# Side-chain replacements in a minibinder against a Melitaea cinxia methyltransferase

A helical phenylalanine, lying beside the edge of a β-sheet, marks the binding site on N-terminal Xaa-Pro-Lys N-methyltransferase 1-like isoform X1 from Melitaea cinxia. A 68-residue minibinder directed at this site was varied in successive trials, each compared with the best design up to that point, called the parent sequence. All structures and binding outcomes were predicted from models of the complex, and none was measured.

Target sequence: MTENNINYKKASEYWAEIPATLDGILGGFGFISDIDIDGSSLFLKSILSSDNAPSPGTALDCGAGIGRITKHLLAPLFKKVDIIEPDEKFINTIIGFVGENKIKIGTLYKTSLQKFEPERKYDIIWNQWVLGYLTNTDLVDYLSCCRDALSSNGVLIVKENVASSGKPEITVDRRIYCRARDRVSRE

Starting binder sequence: MIRLVLLADDDDVTLERVRVVDDGTEEWLLRFRDEEDGLDIYVRIVRKRDPGGQDFFFLVIRRERRRR

Here is the predicted structure of the unmutated complex.
């Protein structure tokens, strides 16, 4: 029995109880969405204007929730947006929530990130606040899978909060750290 | 309830600071070992400030890593 199955069941149960609303997705912090999108837009536009920029073709919104990133960031900038979202109530909300840009929604993959199998190449793969749910092994496999699904100039982007130290911290979740891998792997 | 984790296993993950740019942008290189086939994943980590004055990390991965 792997810790992956246990952690994933708890995560699924948590999200099943969260309302399909902006505040639900953002834990009561829905009011920050505009500022967050503005910051992401500035960064993404700098990528799109750089040397060897990705084409503004097909984007992938990973763990999209109700489609906040698709609606406000990706659909305005890309020709098509595919979506990964495992929670049925969230995925059923996405088309209505996205609204006028819904014509740009491509495939809606009702699956988890660790089970996702890419069917096409992507110019941007966007992961925001979703990788904390993956085990170390599945995270590496997931990032490798996504990297291989990138178009020639495609970019895989992850956005996460700065830790209190002010620098990247390599920190294992305490539950993951209690597995034997970190302590026994040296044998 | 999601916590930020830049994951670490002593032998499979390294973190190297690459440079600090004059505008306050900071960059690191993170290397993961892909356990299934042993290939390395290279991640450029960029610290940027949003319009609200808060800093975020953007992790940027492309298909290839030229200098390794």
């Amino acid at each position: 029995m792997t810790e992956n199955n246990i952690n994933y069941k708890k995560a699924s149960e948590y999200w099943a109880e969260i309302p399909a609303t902006l505040d639900g997705i953002l834990g009561g912090f829905g009011f920050i969405s505009d500022i967050d999108i503005d910051g992401s837009s500035l960064f993404l536009k700098s990528i799109l204007s750089s040397d060897n920029a990705p084409s503004p073709g097909t984007a992938l919104d990973c763990g999209a929730g109700i489609g906040r990133i698709t609606k406000h960031l990706l659909a305005p900038l890309f020709k098509k947006v595919d979506i990964i979202e495992p929670d049925e109530k969230f995925i059923n909300t996405i088309i209505g929530f996205v609204g006028e840009n819904k014509i740009k929604i491509g495939t809606l993959y009702k699956t988890s990130l660790q089970k996702f199998e890419p069917e096409r190449k992507y110019d941007i793969i966007w992961n925001q606040w979703v990788l904390g749910y993956l085990t170390n092994t599945d995270l590496v496999d997931y990032l490798s899978c996504c990297r291989d699904a990138l178009s020639s100039n495609g970019v895989l982007i992850v956005k996460e909060n700065v830790a209190s130290s002010g620098k990247p911290e390599i920190t294992v979740d305490r539950r993951i750290y209690c597995r034997a891998r970190d302590r026994v792997s040296r044998e | 309830m999601i916590r930020l984790v830049l994951l670490a296993d002593d032998d499979d993950v390294t973190l190297e600071r690459v440079r600090v740019v004059d505008d306050g942008t900071e960059e690191w290189l993170l290397r993961f070992r892909d356990e299934e086939d042993g290939l390395d994943i290279y991640v450029r980590i960029v610290r940027k400030r949003d319009p609200g004055g808060q800093d975020f990390f953007f992790l940027v991965i492309r298909r290839e890593r030229r200098r390794r």

In the starting model, the binder's fourth strand paired with the target's sheet through backbone hydrogen bonds from binder F57, L59 and I61 to target E160, V158 and L156, respectively. The target's phenylalanine, F43, was covered by binder V46, K48, F58 and V60, while binder L15, W28, I45 and F57 gathered around target P168.

## Trial 1

The replacements L4N, V13Q, E35D and K48M were together predicted to be damaging. In the parent sequence, binder loop residue L4 had rested on target E160, and K48, in the third strand, on target F43. Binder V13 and E35 had no consistent contact. The variant could not be placed reliably on the target, so its contacts were unknown. Shrinking L4 to a polar asparagine or removing the charge of K48 may have mattered, but neither was tested alone.

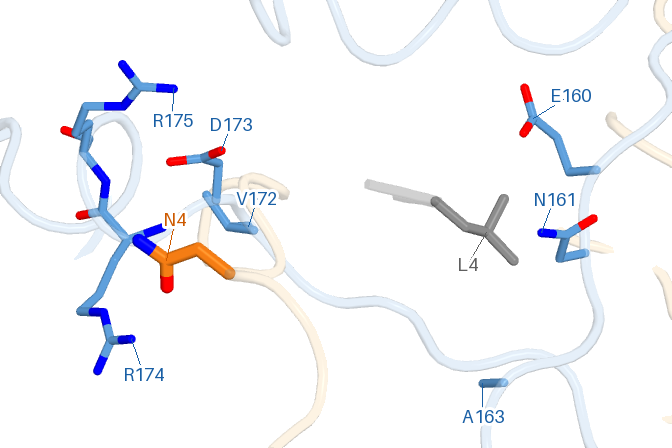
L4N laid onto the parent's pose near target E160, N161 and V172, with the old side chain in gray, the new one in orange and target residues in blue. Here and below, any dashes link polar atoms that lie close in one sampled model; the discussion ignores those that don't recur across predictions.

## Trial 2

With I2V and L59Y, predicted affinity fell. Binder I2, in the N-terminal loop, had lain against target W129, and L59 had met target V158 with both backbone and side chain. No dependable pose emerged for the variant. A bulky, polar-tipped tyrosine may have fitted poorly within the strand pairing, although the shorter valine at position 2 could also have contributed.

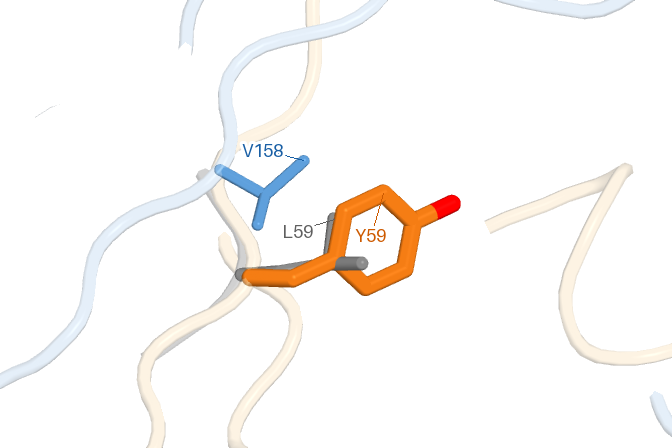
L59Y shown with target V158.

## Trial 3

The pair E35Y and F56V was predicted to be tolerated, with no appreciable change. In the fourth strand, valine touched target K159 and N161 just as phenylalanine had, suggesting that position 56 did not require a ring. The loop residue Y35 only grazed target R181. Binder D55 gained a backbone hydrogen bond to target V162, while binder F57 lost contact with target K167. The parent sequence was retained.

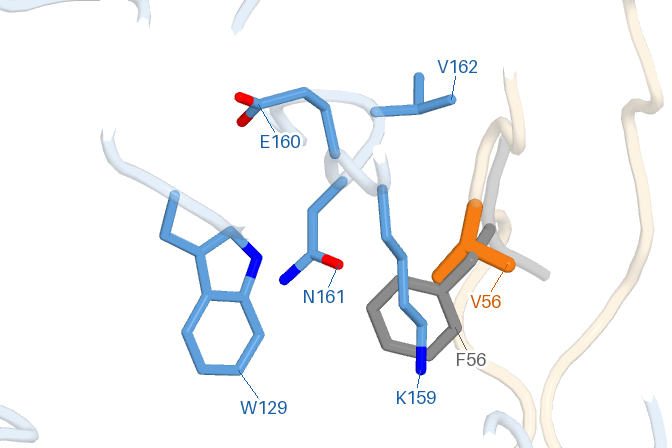
F56V among target W129, K159, E160, N161 and V162.

## Trial 4

The calculation favored F58Y combined with R63K. Binder F58, in the fourth strand, had packed against target F43, W126 and K159. Tyrosine no longer reached W126, but it stayed on F43 and K159 and added hydrogen bonds to K159 and the backbone of target G39. The pose shifted, and binder D50 settled on G39 and formed a salt bridge with K159, despite approaching the like-charged target D36.

In the C-terminal loop, K63 behaved as arginine had, bonding to the backbone of target L150 and remaining near the positive target K121. The tyrosine hydroxyl was therefore the likelier source of the gain, since it supplied a polar partner at the rim of an aromatic patch. Both replacements entered the parent sequence.

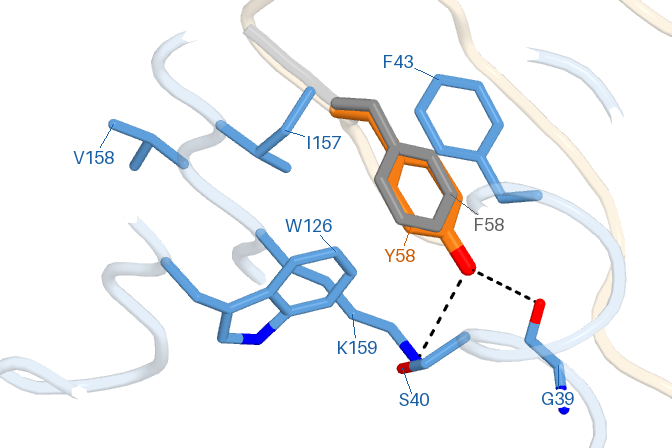
F58Y with target G39, F43, W126 and K159.

## Trial 5

R47E together with L59F was disfavored by the calculation. Binder R47, in the third strand, had lain along target V162 and G166 and hydrogen-bonded to the G166 backbone. Glutamate, shorter and unable to donate such a bond, kept none of these contacts. F59 preserved the pairing and packing with target V158, but the pose moved, and binder L15 and I45 left target P168. Either the loss of the arginine or the added bulk at position 59 could have caused this rearrangement, and neither replacement was kept.

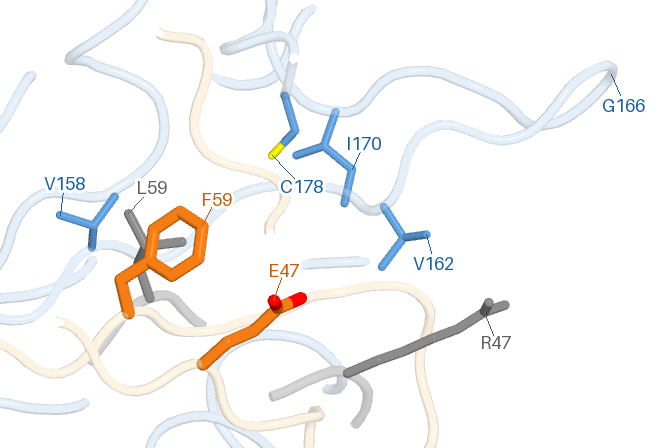
L59F and R47E near target V158, V162, G166 and I170.

## Trial 6

Predicted affinity was essentially unchanged by V5D and R65P. Binder loop residue V5 had touched target E169 and made a backbone hydrogen bond with target T171, whereas aspartate made no lasting contact. In the shifted pose, binder M1 and I2 formed backbone bonds with target V172 and I170, respectively, which may have compensated. Position 65 stayed off the interface, and the parent sequence stood.

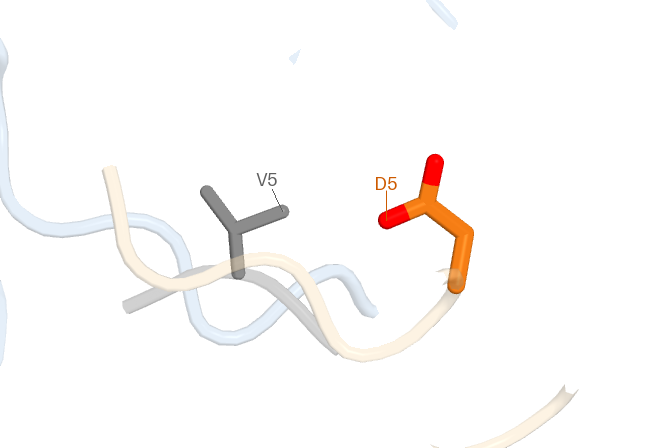
V5D with the old binder laid onto the new pose and no target residue near enough to be drawn.

## Trial 7

Introducing V5A, L6K, F57Y and L59P was predicted to be severely damaging. Binder V5 had contacted target E169 and T171, and L6 had only brushed that loop. Binder F57 and L59 had been central to the strand pairing, with the F57 ring also lying against target V162, K167 and P168. The variant gave no trustworthy pose. Proline lacks an amide hydrogen and fits β-strands poorly, making L59P the leading suspect, although the other replacements could not be cleared.

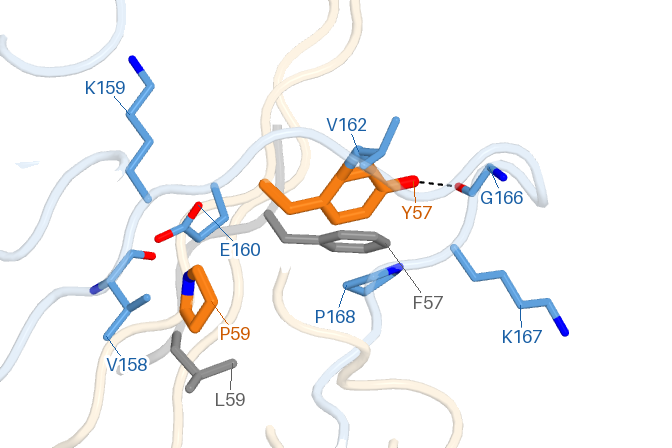
F57Y and L59P beside target V158, E160, V162 and P168.

## Trial 8

M1Y and F32L proved neutral in the calculation. Neither the binder's N-terminal methionine nor F32, in its second strand, had engaged the target consistently. Y1 reached target R179, while L32 remained out of contact. As the pose shifted, binder I41 gained contact with target R147, but binder L15 and W28 lost target P168. These gains and losses may have offset one another, and the replacements were not adopted.

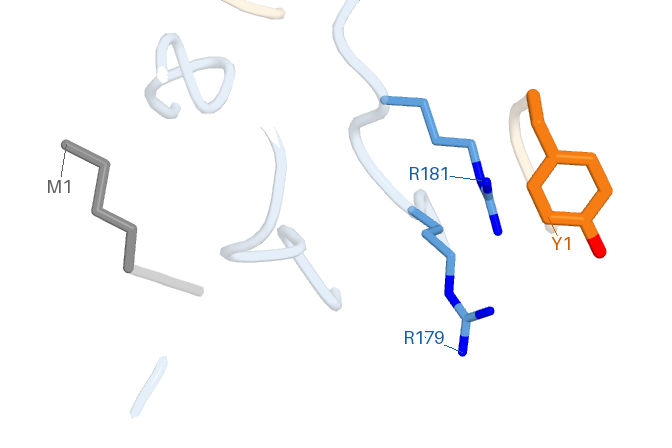
M1Y near target R179 and R181, with the old binder laid onto the new pose.

## Trial 9

The loop replacements V5N and L6A were predicted to be tolerated, without benefit. Asparagine touched target T171 but lacked the backbone bond and the contact with target E169 that valine had made. Alanine gave up the faint contacts of leucine, and in the altered pose binder W28 left target K167. As in trial 6, a hydrophobic residue at position 5 appeared dispensable. The parent sequence did not change.

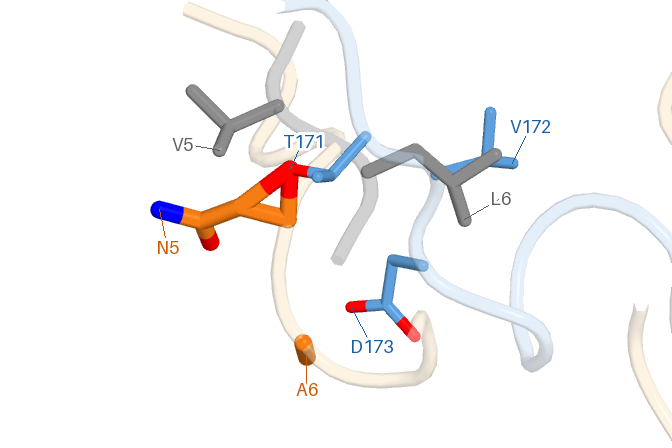
V5N and L6A near target T171, V172 and D173, with the old binder laid onto the new pose.

## Trial 10

Predicted affinity fell when I2L, V5D, Y58F and R65P were combined. Phenylalanine at binder position 58 packed on target S40, F43, W126 and K159 but could not hydrogen-bond to G39 or K159. The pose shifted, and binder L2 touched target I170, where I2 had made no stable contact. D5 and P65 were both away from the target. Because V5D and R65P had been neutral together in trial 6, suspicion fell on I2L and Y58F, and trial 4 pointed toward the missing hydroxyl. The variant was discarded.

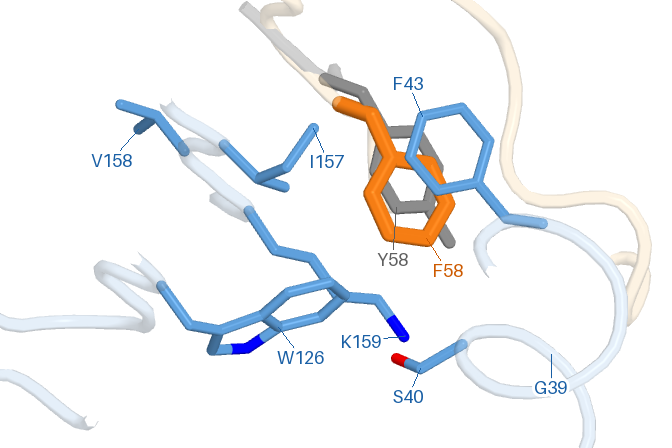
Y58F with target G39, S40, F43, W126 and K159.

## Trial 11

The calculation strongly disfavored D12S with K48L. Binder loop residue D12 had only skimmed target R181, and K48 by then had only a marginal contact with target F43. The variant had no reliable pose, and such light contacts did not explain so large an effect. Trial 1 had also placed an uncharged, hydrophobic residue at position 48 and lost the pose, which hinted at a role for the lysine without establishing one.

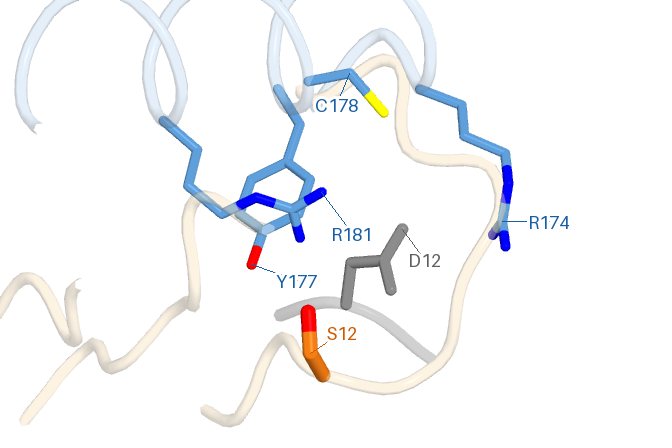
D12S laid onto the parent's pose near target R174, Y177, C178 and R181.

## Trial 12

The set M1V, V5D, L39I and I41L was predicted to be advantageous. In the binder's third strand, L39 and I41 had lacked steady contacts. After a shift in pose, I39 packed on target V140, and L41 on target L143 and R147. Both replacements changed only the branching of the side chain, which may have improved the fit against this helix.

At the binder's N-terminus, D5 again gave up the contacts of valine, while V1 newly touched target T171. Binder I2 packed on target L131 and I170 and bonded to the I170 backbone. No single replacement could be credited, and all four were carried into the parent sequence.

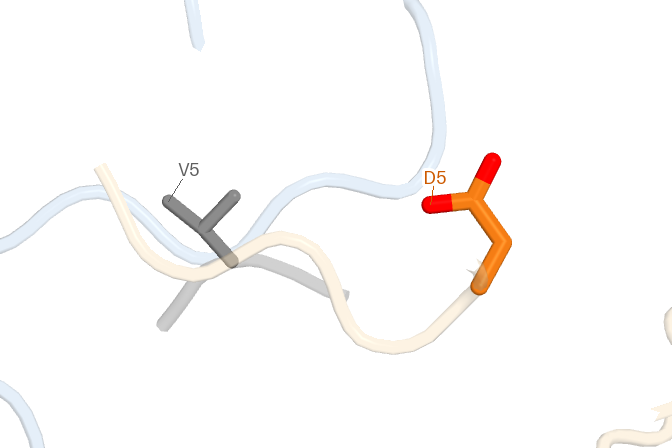
V5D in an overlay of the old binder on the new pose, with no target residue close enough to show.

## Trial 13

With D37R and L59I, predicted affinity rose. Binder loop residue D37 had made no regular contact, whereas arginine formed a salt bridge with target D141 and a hydrogen bond to the backbone of target T137. Binder I39 and L41 also gained contact with target S144 on the same helix, although binder R47 lost its bond to target G166.

I59 kept the pairing and packing with target V158 but lacked the contact that leucine had made with target I170. Charge complementarity with D141 offered the most direct explanation, though the preference of isoleucine for β-strands may have helped. Both replacements joined the parent sequence.

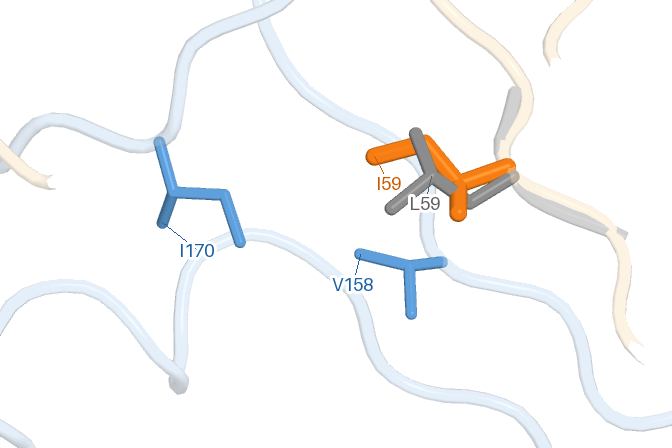
L59I beside target V158 and I170.

## Trial 14

The combination of I2L, R37D, L41I and Y58W was predicted to be damaging. Binder D37 lost the bonds that arginine had made with target T137 and D141, and I41 kept target R147 but not S144. W58 spread across target S40, F43, W126, I157 and K159 without the hydrogen bonds of tyrosine. In the displaced pose, binder L2 touched target V172, whereas I2 had engaged target G132, L139 and I170. Every replacement removed an interaction, so the loss could not be assigned to one, and none was retained.

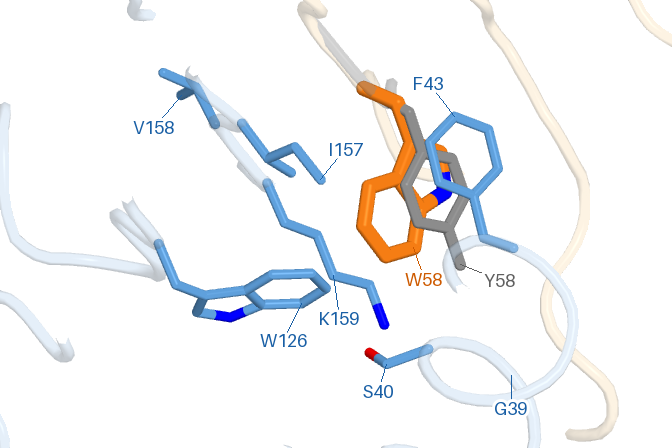
Y58W among target G39, F43, W126, I157 and K159.

## Trial 15

L4F paired with E64R lowered the predicted affinity. Binder L4 had sat against target P168 and I170, but phenylalanine left both and made only glancing contact with target L143. Neighboring binder I2 and R3 lost target G132 and E169, respectively. Position 64, in the C-terminal loop, was off the interface before and after, so a poor fit of the larger ring at position 4 was the more plausible cause. The parent sequence was kept.

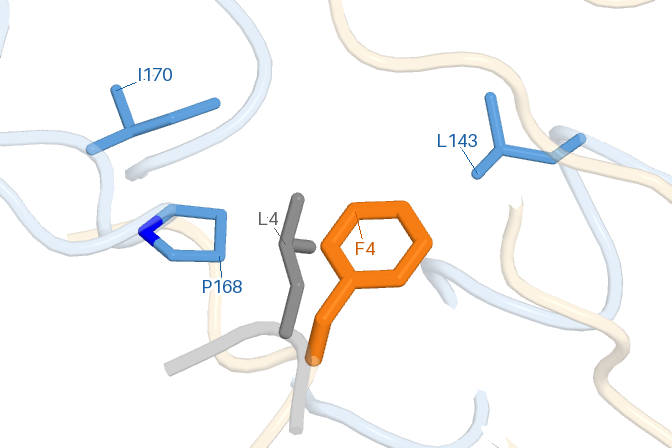
L4F near target L143, P168 and I170.

## The final design and the preferences of the site

The best design was the one from trial 13. It carried M1V, V5D, D37R, L39I, I41L, F58Y, L59I and R63K, had a confidently modeled interface, and was predicted to bind far better than the starting design.

Final binder sequence: VIRLDLLADDDDVTLERVRVVDDGTEEWLLRFRDEERGIDLYVRIVRKRDPGGQDFFYIVIRKERRRR

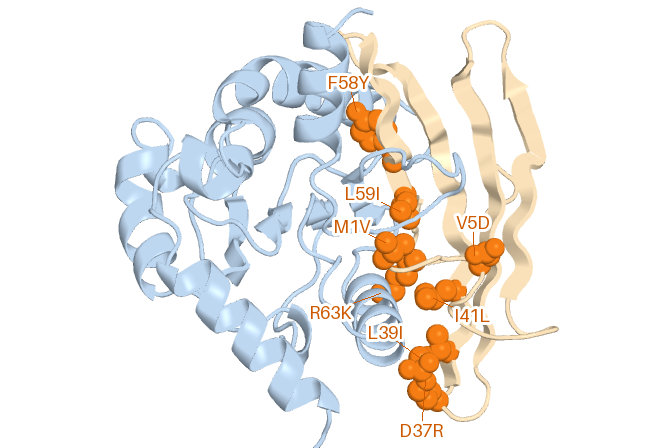
The whole final complex, with the target in pale blue, the binder in pale orange and side chains that differ from the start as orange spheres.

The predictions favored a binder that extended the target's sheet, pairing binder F57, I59 and I61 with target E160, V158 and L156. Position 59 suited an aliphatic residue, and variants with an aromatic residue or proline there were disfavored. At position 58, the best designs had tyrosine, which both covered target F43 and hydrogen-bonded to target G39 and K159, with binder D50 providing a salt bridge to that lysine.

Along the helix bearing target V140, D141, S144 and R147, the calculation favored isoleucine at binder position 39, leucine at 41 and a positive arginine at 37. Around target P168 and I170, it favored hydrophobic cover from binder I2, L4, L15, W28, I45 and F57. Binder positions 5, 35, 56 and 65 tolerated change. The predictions argued against removing the hydroxyl at position 58, placing an acid at 37 or 47, or replacing I2, L4 or K48, although each of these cautions rested on variants with several replacements.